Researcher: The target is late competence development protein ComFB: MYVVKNLMEEVVQKYYEKIIDELDVCKCEKCKADVMALALNRLPPRYCVTEEGKMYVKLKELEIQFEIDIIAALAAAAYIVKNNMRHEERDCKNEM
The starting design is an antibody Fv: VH: QVQLVQSGGGVVQPGRSLKLSCLASGYDFDVTFMNWVKQRPGRGLEWIGRILPYINLLHYNQDFKDRFTISRDKSKNTLYLQMNSLRPEDTAVYYCARQEGGKFEDWGQGTLVTVSS VL: DIQMTQSPSTLSASVGDRVTITCKASENIYNSLSWYQQKPGKAPKLLIYGASNLETGVPSRFSGSGSGTDFTLTISSLQPDDFATYYCGQNYKSISTFGQGTKVEVK
How does it sit?

Modeller: Every structure and binding change here is a computational prediction, not an observation. Numbering runs sequentially along each chain. The Fv covers a helical surface. In CDR-H1, heavy-chain Asp30 and Val31 lie against target Tyr79, and heavy-chain Phe33 against target Ile68 and Ala72. In CDR-H2, heavy-chain Tyr54, Ile55 and Leu57 cover target Leu23, Ile71, Ala75 and Tyr79. Light-chain Tyr30 and Tyr92 meet target Gln65.

Researcher: What does heavy-chain p.Leu57Arg do?

Modeller: Predicted affinity rises, and this design becomes the baseline for comparison. Leucine only rests on target Ile71. Arginine keeps that contact and adds a salt bridge to target Glu22, so its long, positively charged side chain probably suits both neighbors.

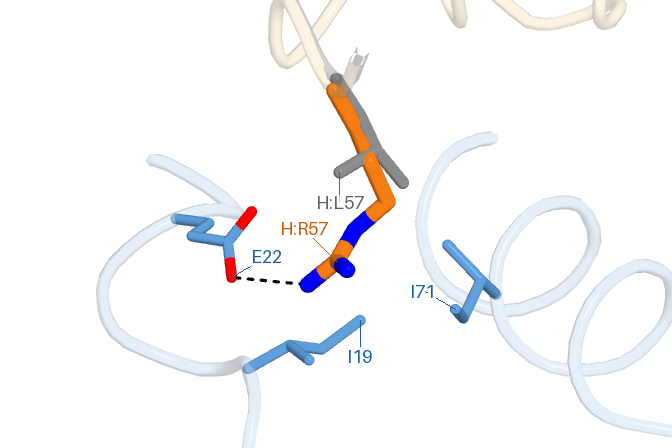
Heavy-chain p.Leu57Arg, with the old side chain gray, the new one orange, and target Ile19, Glu22 and Ile71 blue. Here and below, any dashes link polar atoms that lie close in one sampled model; the text goes by what most predictions agree on, which may be fewer bonds.

Researcher: And heavy-chain p.Arg57Pro at the same position?

Modeller: The mutation is computed to be unfavorable, so arginine stays. Proline, short and uncharged, keeps neither the bridge to target Glu22 nor the packing against target Ile71.

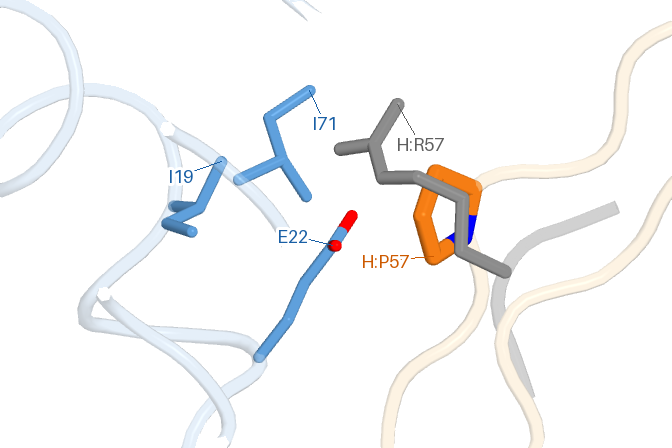
Heavy-chain p.Arg57Pro with target Ile19, Glu22 and Ile71.

Researcher: What about heavy-chain p.Gly101Glu in CDR-H3?

Modeller: Predicted affinity is about level, and the baseline stands. Glycine grazes target Ile68 and Asp69, and glutamate only grazes the latter. A new backbone hydrogen bond from heavy-chain Gly102 to target Asp69 brings no evident benefit.

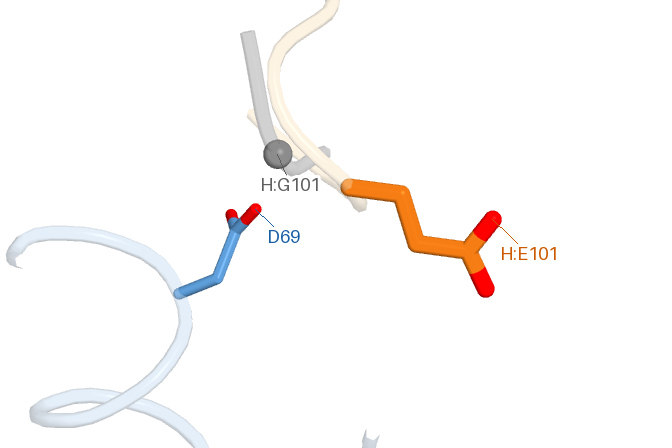
Heavy-chain p.Gly101Glu with target Asp69.

Researcher: How does heavy-chain p.Ile55Lys fare in CDR-H2?

Modeller: The modelled interface deteriorates sharply, so isoleucine stays. It nestles against target Leu23 and Ala75, whereas lysine cannot be placed reliably. A charge may be costly on that nonpolar patch, though the uncertain structure makes this tentative.

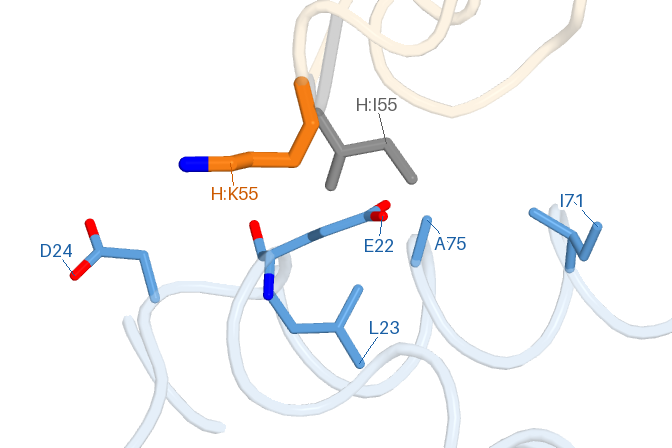
Heavy-chain p.Ile55Lys with target Glu22, Leu23 and Ala75.

Researcher: And heavy-chain p.Phe33Met in CDR-H1?

Modeller: It is computed to be roughly neutral and is not kept. The ring covers target Ile68, Ile71 and Ala72; methionine retains all but Ile71. Other contacts shift, including a new backbone hydrogen bond from heavy-chain Val31 to target Arg42. A flexible hydrophobic side chain seems an adequate substitute.

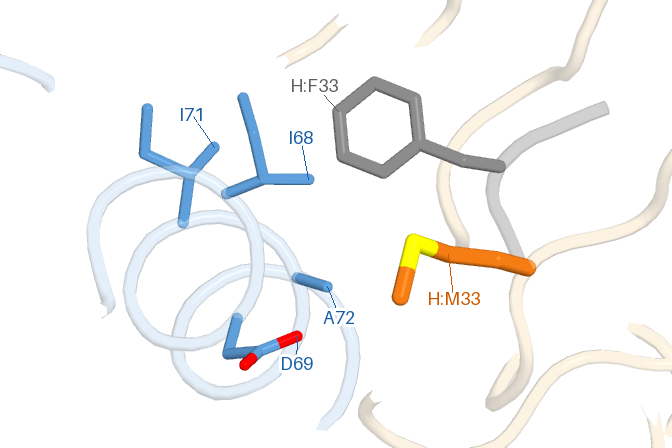
Heavy-chain p.Phe33Met with target Ile68, Ile71 and Ala72.

Researcher: What happens with heavy-chain p.Tyr54Gly in CDR-H2?

Modeller: Predicted affinity falls, and tyrosine remains. Its ring lies across target Ala75, Ala78 and Tyr79, while glycine makes no lasting contact. Losing that broad packing surface is the likely cost.

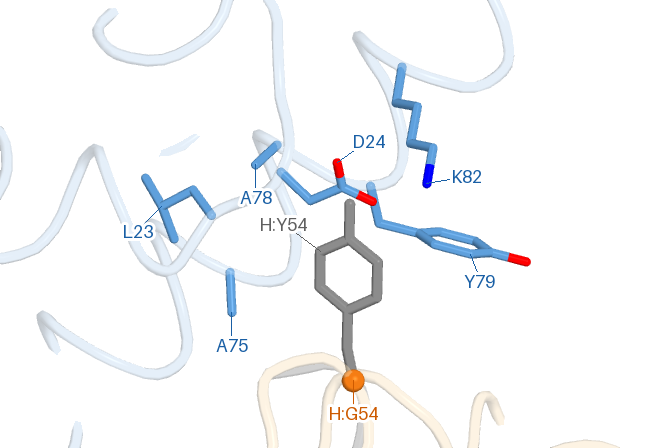
Heavy-chain p.Tyr54Gly with target Ala75, Ala78 and Tyr79.

Researcher: Next door, what does heavy-chain p.Ile55Leu do?

Modeller: It is expected neither to help nor to hurt, so the baseline holds. Like isoleucine, leucine contacts target Leu23 and Ala75, and it also reaches target Glu22. Set beside lysine, this suggests that nonpolar character matters more here than branching.

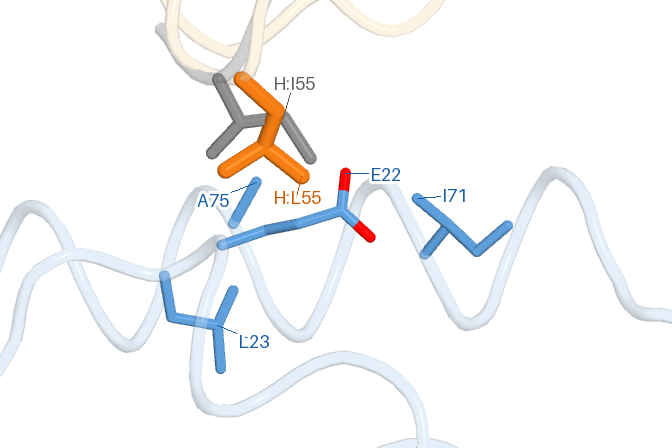
Heavy-chain p.Ile55Leu with target Glu22, Leu23 and Ala75.

Researcher: What about light-chain p.Lys93Leu in CDR-L3?

Modeller: The modelled interface improves, and leucine joins heavy-chain Arg57 in the baseline. Lysine only brushes target Ile64, whereas leucine settles against it, a plausible hydrophobic match. Light-chain Ser94 also gains a hydrogen bond to target Glu67, which may contribute, although heavy-chain Tyr54 loses contact with target Ala75.

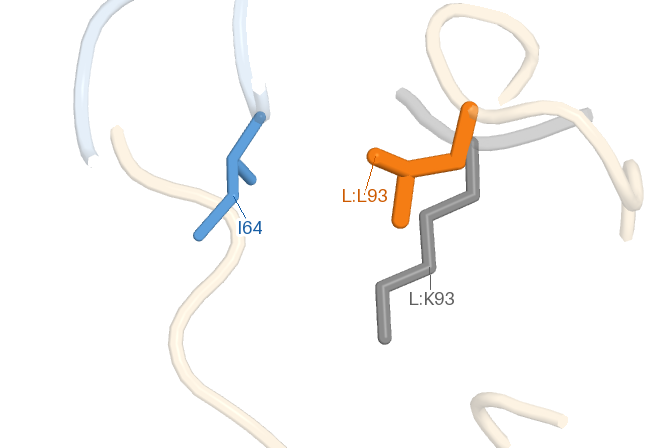
Light-chain p.Lys93Leu with target Ile64.

Researcher: How does the design with heavy-chain p.Gly102Arg in CDR-H3 compare?

Modeller: That mutation is expected to hurt and is dropped. Glycine has no stable contact, while arginine forms a salt bridge with target Asp69 and a hydrogen bond to the target Gln65 backbone. However, heavy-chain Phe33 leaves target Ile71, heavy-chain Arg50 leaves target Ile68, and light-chain Ser94 loses its bond to target Glu67. Those losses may outweigh the gains.

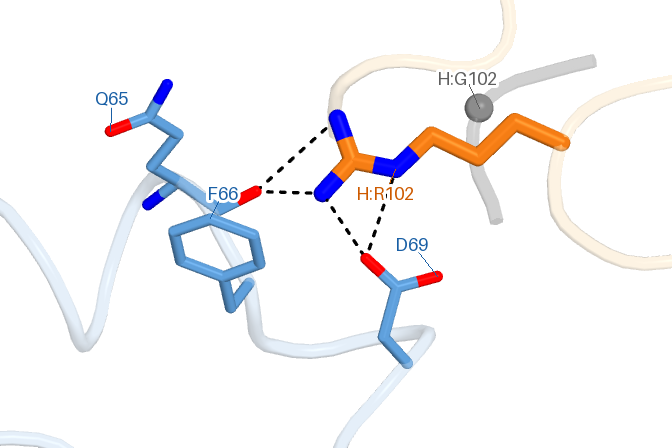
Heavy-chain p.Gly102Arg with target Gln65, Phe66 and Asp69.

Researcher: And heavy-chain p.Asp30Ala in CDR-H1?

Modeller: Predicted affinity is essentially unchanged, so aspartate stays. In this baseline it only skims target Tyr79, as does alanine, suggesting that its charge contributes little.

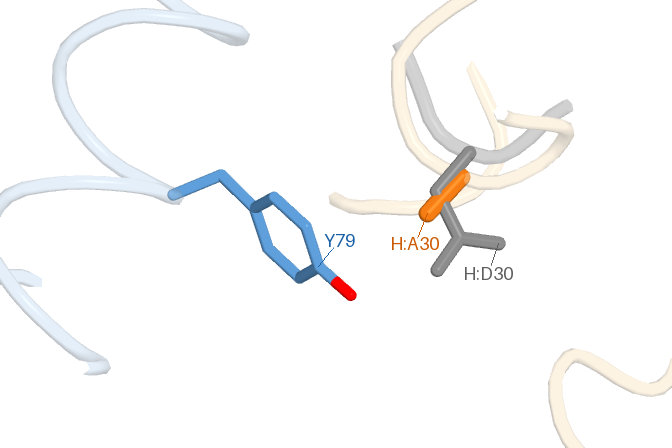
Heavy-chain p.Asp30Ala with target Tyr79.

Researcher: Back in CDR-H2, what does heavy-chain p.Tyr54Ser do?

Modeller: Predicted affinity falls steeply, and tyrosine is retained. Here the ring leans on target Tyr79, while serine scarcely reaches target Ala75. Heavy-chain Arg50 and Leu52 also lose their packing with target Ile68 and Ala75, respectively. As with glycine, a small residue apparently cannot replace the ring.

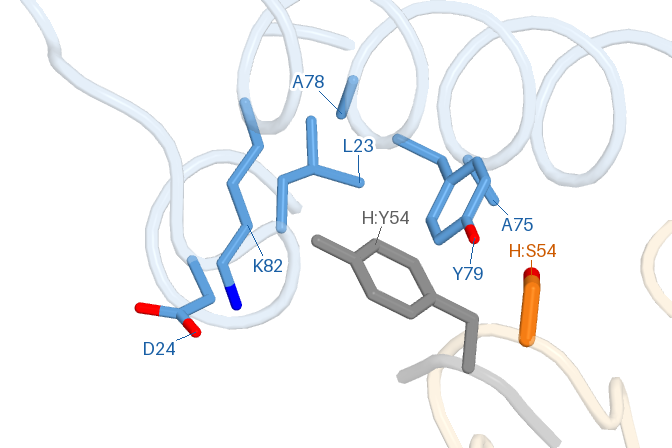
Heavy-chain p.Tyr54Ser with target Ala75, Ala78 and Tyr79.

Researcher: What about light-chain p.Tyr30Asp in CDR-L1?

Modeller: The modelled interface deteriorates, leaving the baseline as it is. Tyrosine spans target Glu61, Ile64 and Gln65. Aspartate keeps only Gln65 of these, adding a hydrogen bond there, and light-chain Ser94 loses its bond to target Glu67. Reduced coverage, and perhaps a negative charge near target glutamates, could be responsible.

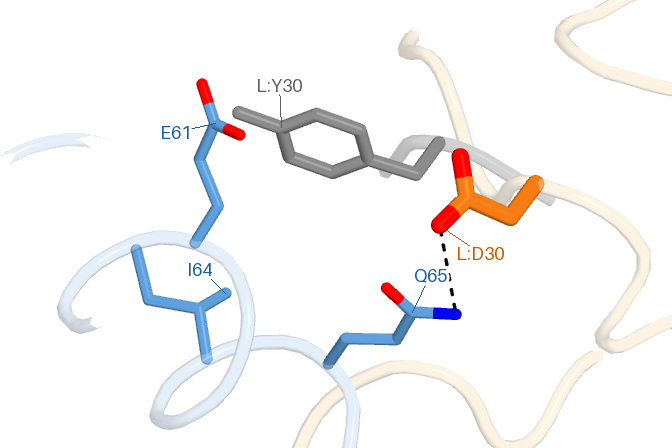
Light-chain p.Tyr30Asp with target Glu61, Ile64 and Gln65.

Researcher: And heavy-chain p.Gln99Val in CDR-H3?

Modeller: It is computed to make little difference and is not carried forward. Both side chains hardly touch target Ile68. Elsewhere, gains such as heavy-chain Leu52 meeting target Ala72 may offset light-chain Leu93 leaving target Ile64.

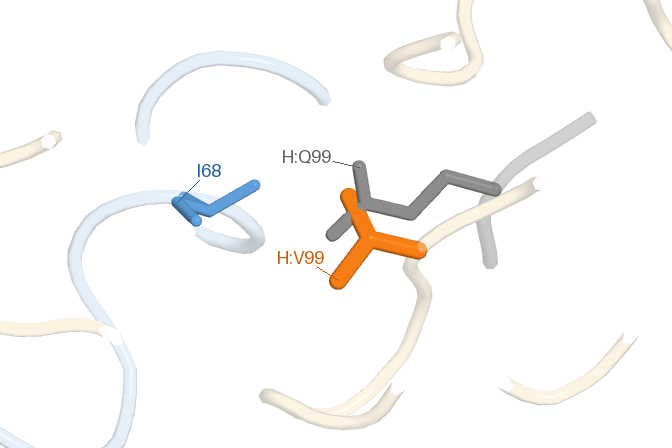
Heavy-chain p.Gln99Val with target Ile68.

Researcher: How does heavy-chain p.Leu52Tyr fare in CDR-H2?

Modeller: It is computed to be strongly unfavorable, so leucine stays. Leucine fits against target Ile71 and Ala75. Tyrosine trades target Ile71 for Ala72 and hydrogen bonds to the backbone of target Ala72 and Ala76. Meanwhile, heavy-chain Arg50 loses target Ile68 and light-chain Ser94 loses target Glu67. The bulkier ring may shift the interface, though the contacts do not fully explain so large an effect.

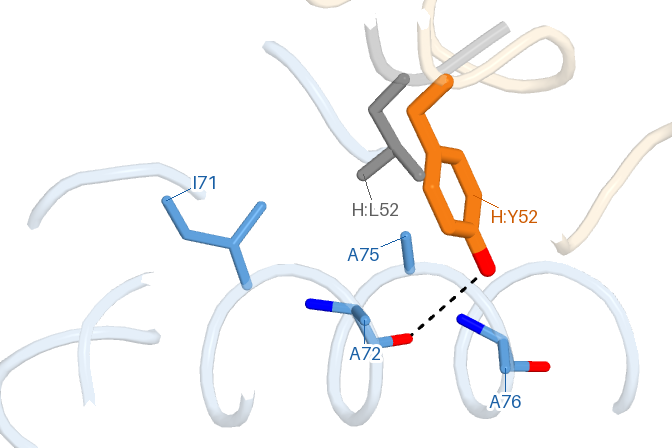
Heavy-chain p.Leu52Tyr with target Ile71, Ala72, Ala75 and Ala76.

Researcher: What does light-chain p.Tyr92Asn do in CDR-L3?

Modeller: It is expected to help, and it enters the baseline. Tyrosine simply rests against target Gln65. Asparagine keeps that contact, hydrogen bonds to that residue's backbone, and makes a backbone-to-backbone hydrogen bond with target Ile68. The smaller polar side chain probably lets the loop approach more closely.

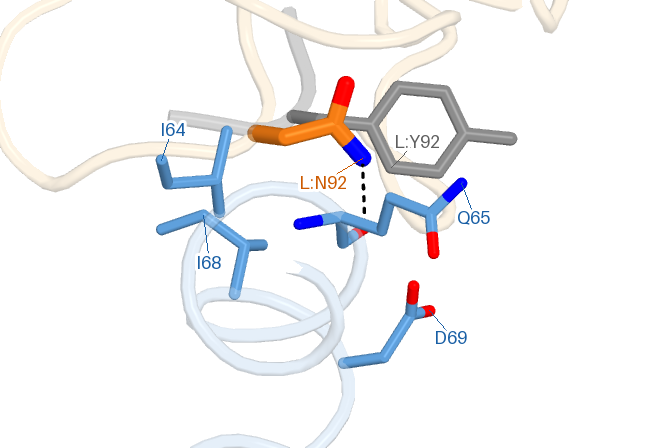
Light-chain p.Tyr92Asn with target Ile64, Gln65 and Ile68.

Researcher: Which design is best overall?

Modeller: The one combining heavy-chain p.Leu57Arg with light-chain p.Lys93Leu and p.Tyr92Asn. Predicted affinity rises far above the start, and the interface is modelled with confidence.
Its sequence is: VH: QVQLVQSGGGVVQPGRSLKLSCLASGYDFDVTFMNWVKQRPGRGLEWIGRILPYINRLHYNQDFKDRFTISRDKSKNTLYLQMNSLRPEDTAVYYCARQEGGKFEDWGQGTLVTVSS VL: DIQMTQSPSTLSASVGDRVTITCKASENIYNSLSWYQQKPGKAPKLLIYGASNLETGVPSRFSGSGSGTDFTLTISSLQPDDFATYYCGQNNLSISTFGQGTKVEVK

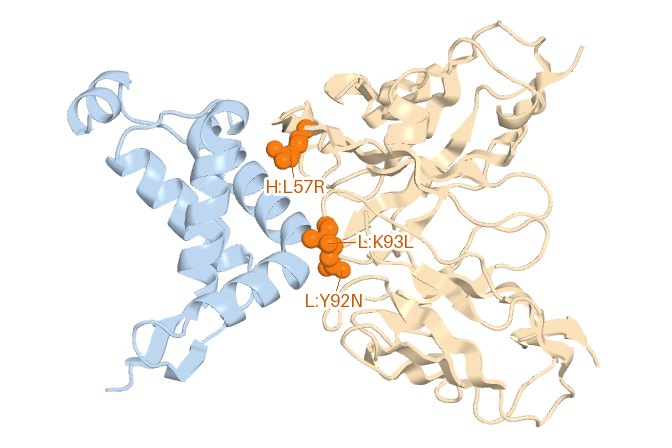
The final complex, with the target pale blue, the binder pale orange, and side chains that differ from the start as orange spheres.

Researcher: What does this target want from a binder?

Modeller: The predictions favor hydrophobic coverage of the helices, supported by well-placed polar contacts. On the heavy chain, that means phenylalanine or methionine at 33 over target Ile68 and Ala72, leucine at 52 against target Ile71 and Ala75, a large ring at 54 against target Tyr79, and isoleucine or leucine at 55 by target Leu23. Heavy-chain Arg57 adds a charge partner for target Glu22. On the light chain, they favor Tyr30 across target Glu61, Ile64 and Gln65, Asn92 bonding to the target backbone, and Leu93 on target Ile64.

They disfavor shrinking heavy-chain Tyr54, an aspartate at light-chain 30, and, on the heavy chain, tyrosine at 52, lysine at 55, proline at 57 or arginine at 102. Extra polar bonds are not expected to help when they come at the cost of existing contacts, such as heavy-chain Arg50 with target Ile68 and light-chain Ser94 with target Glu67.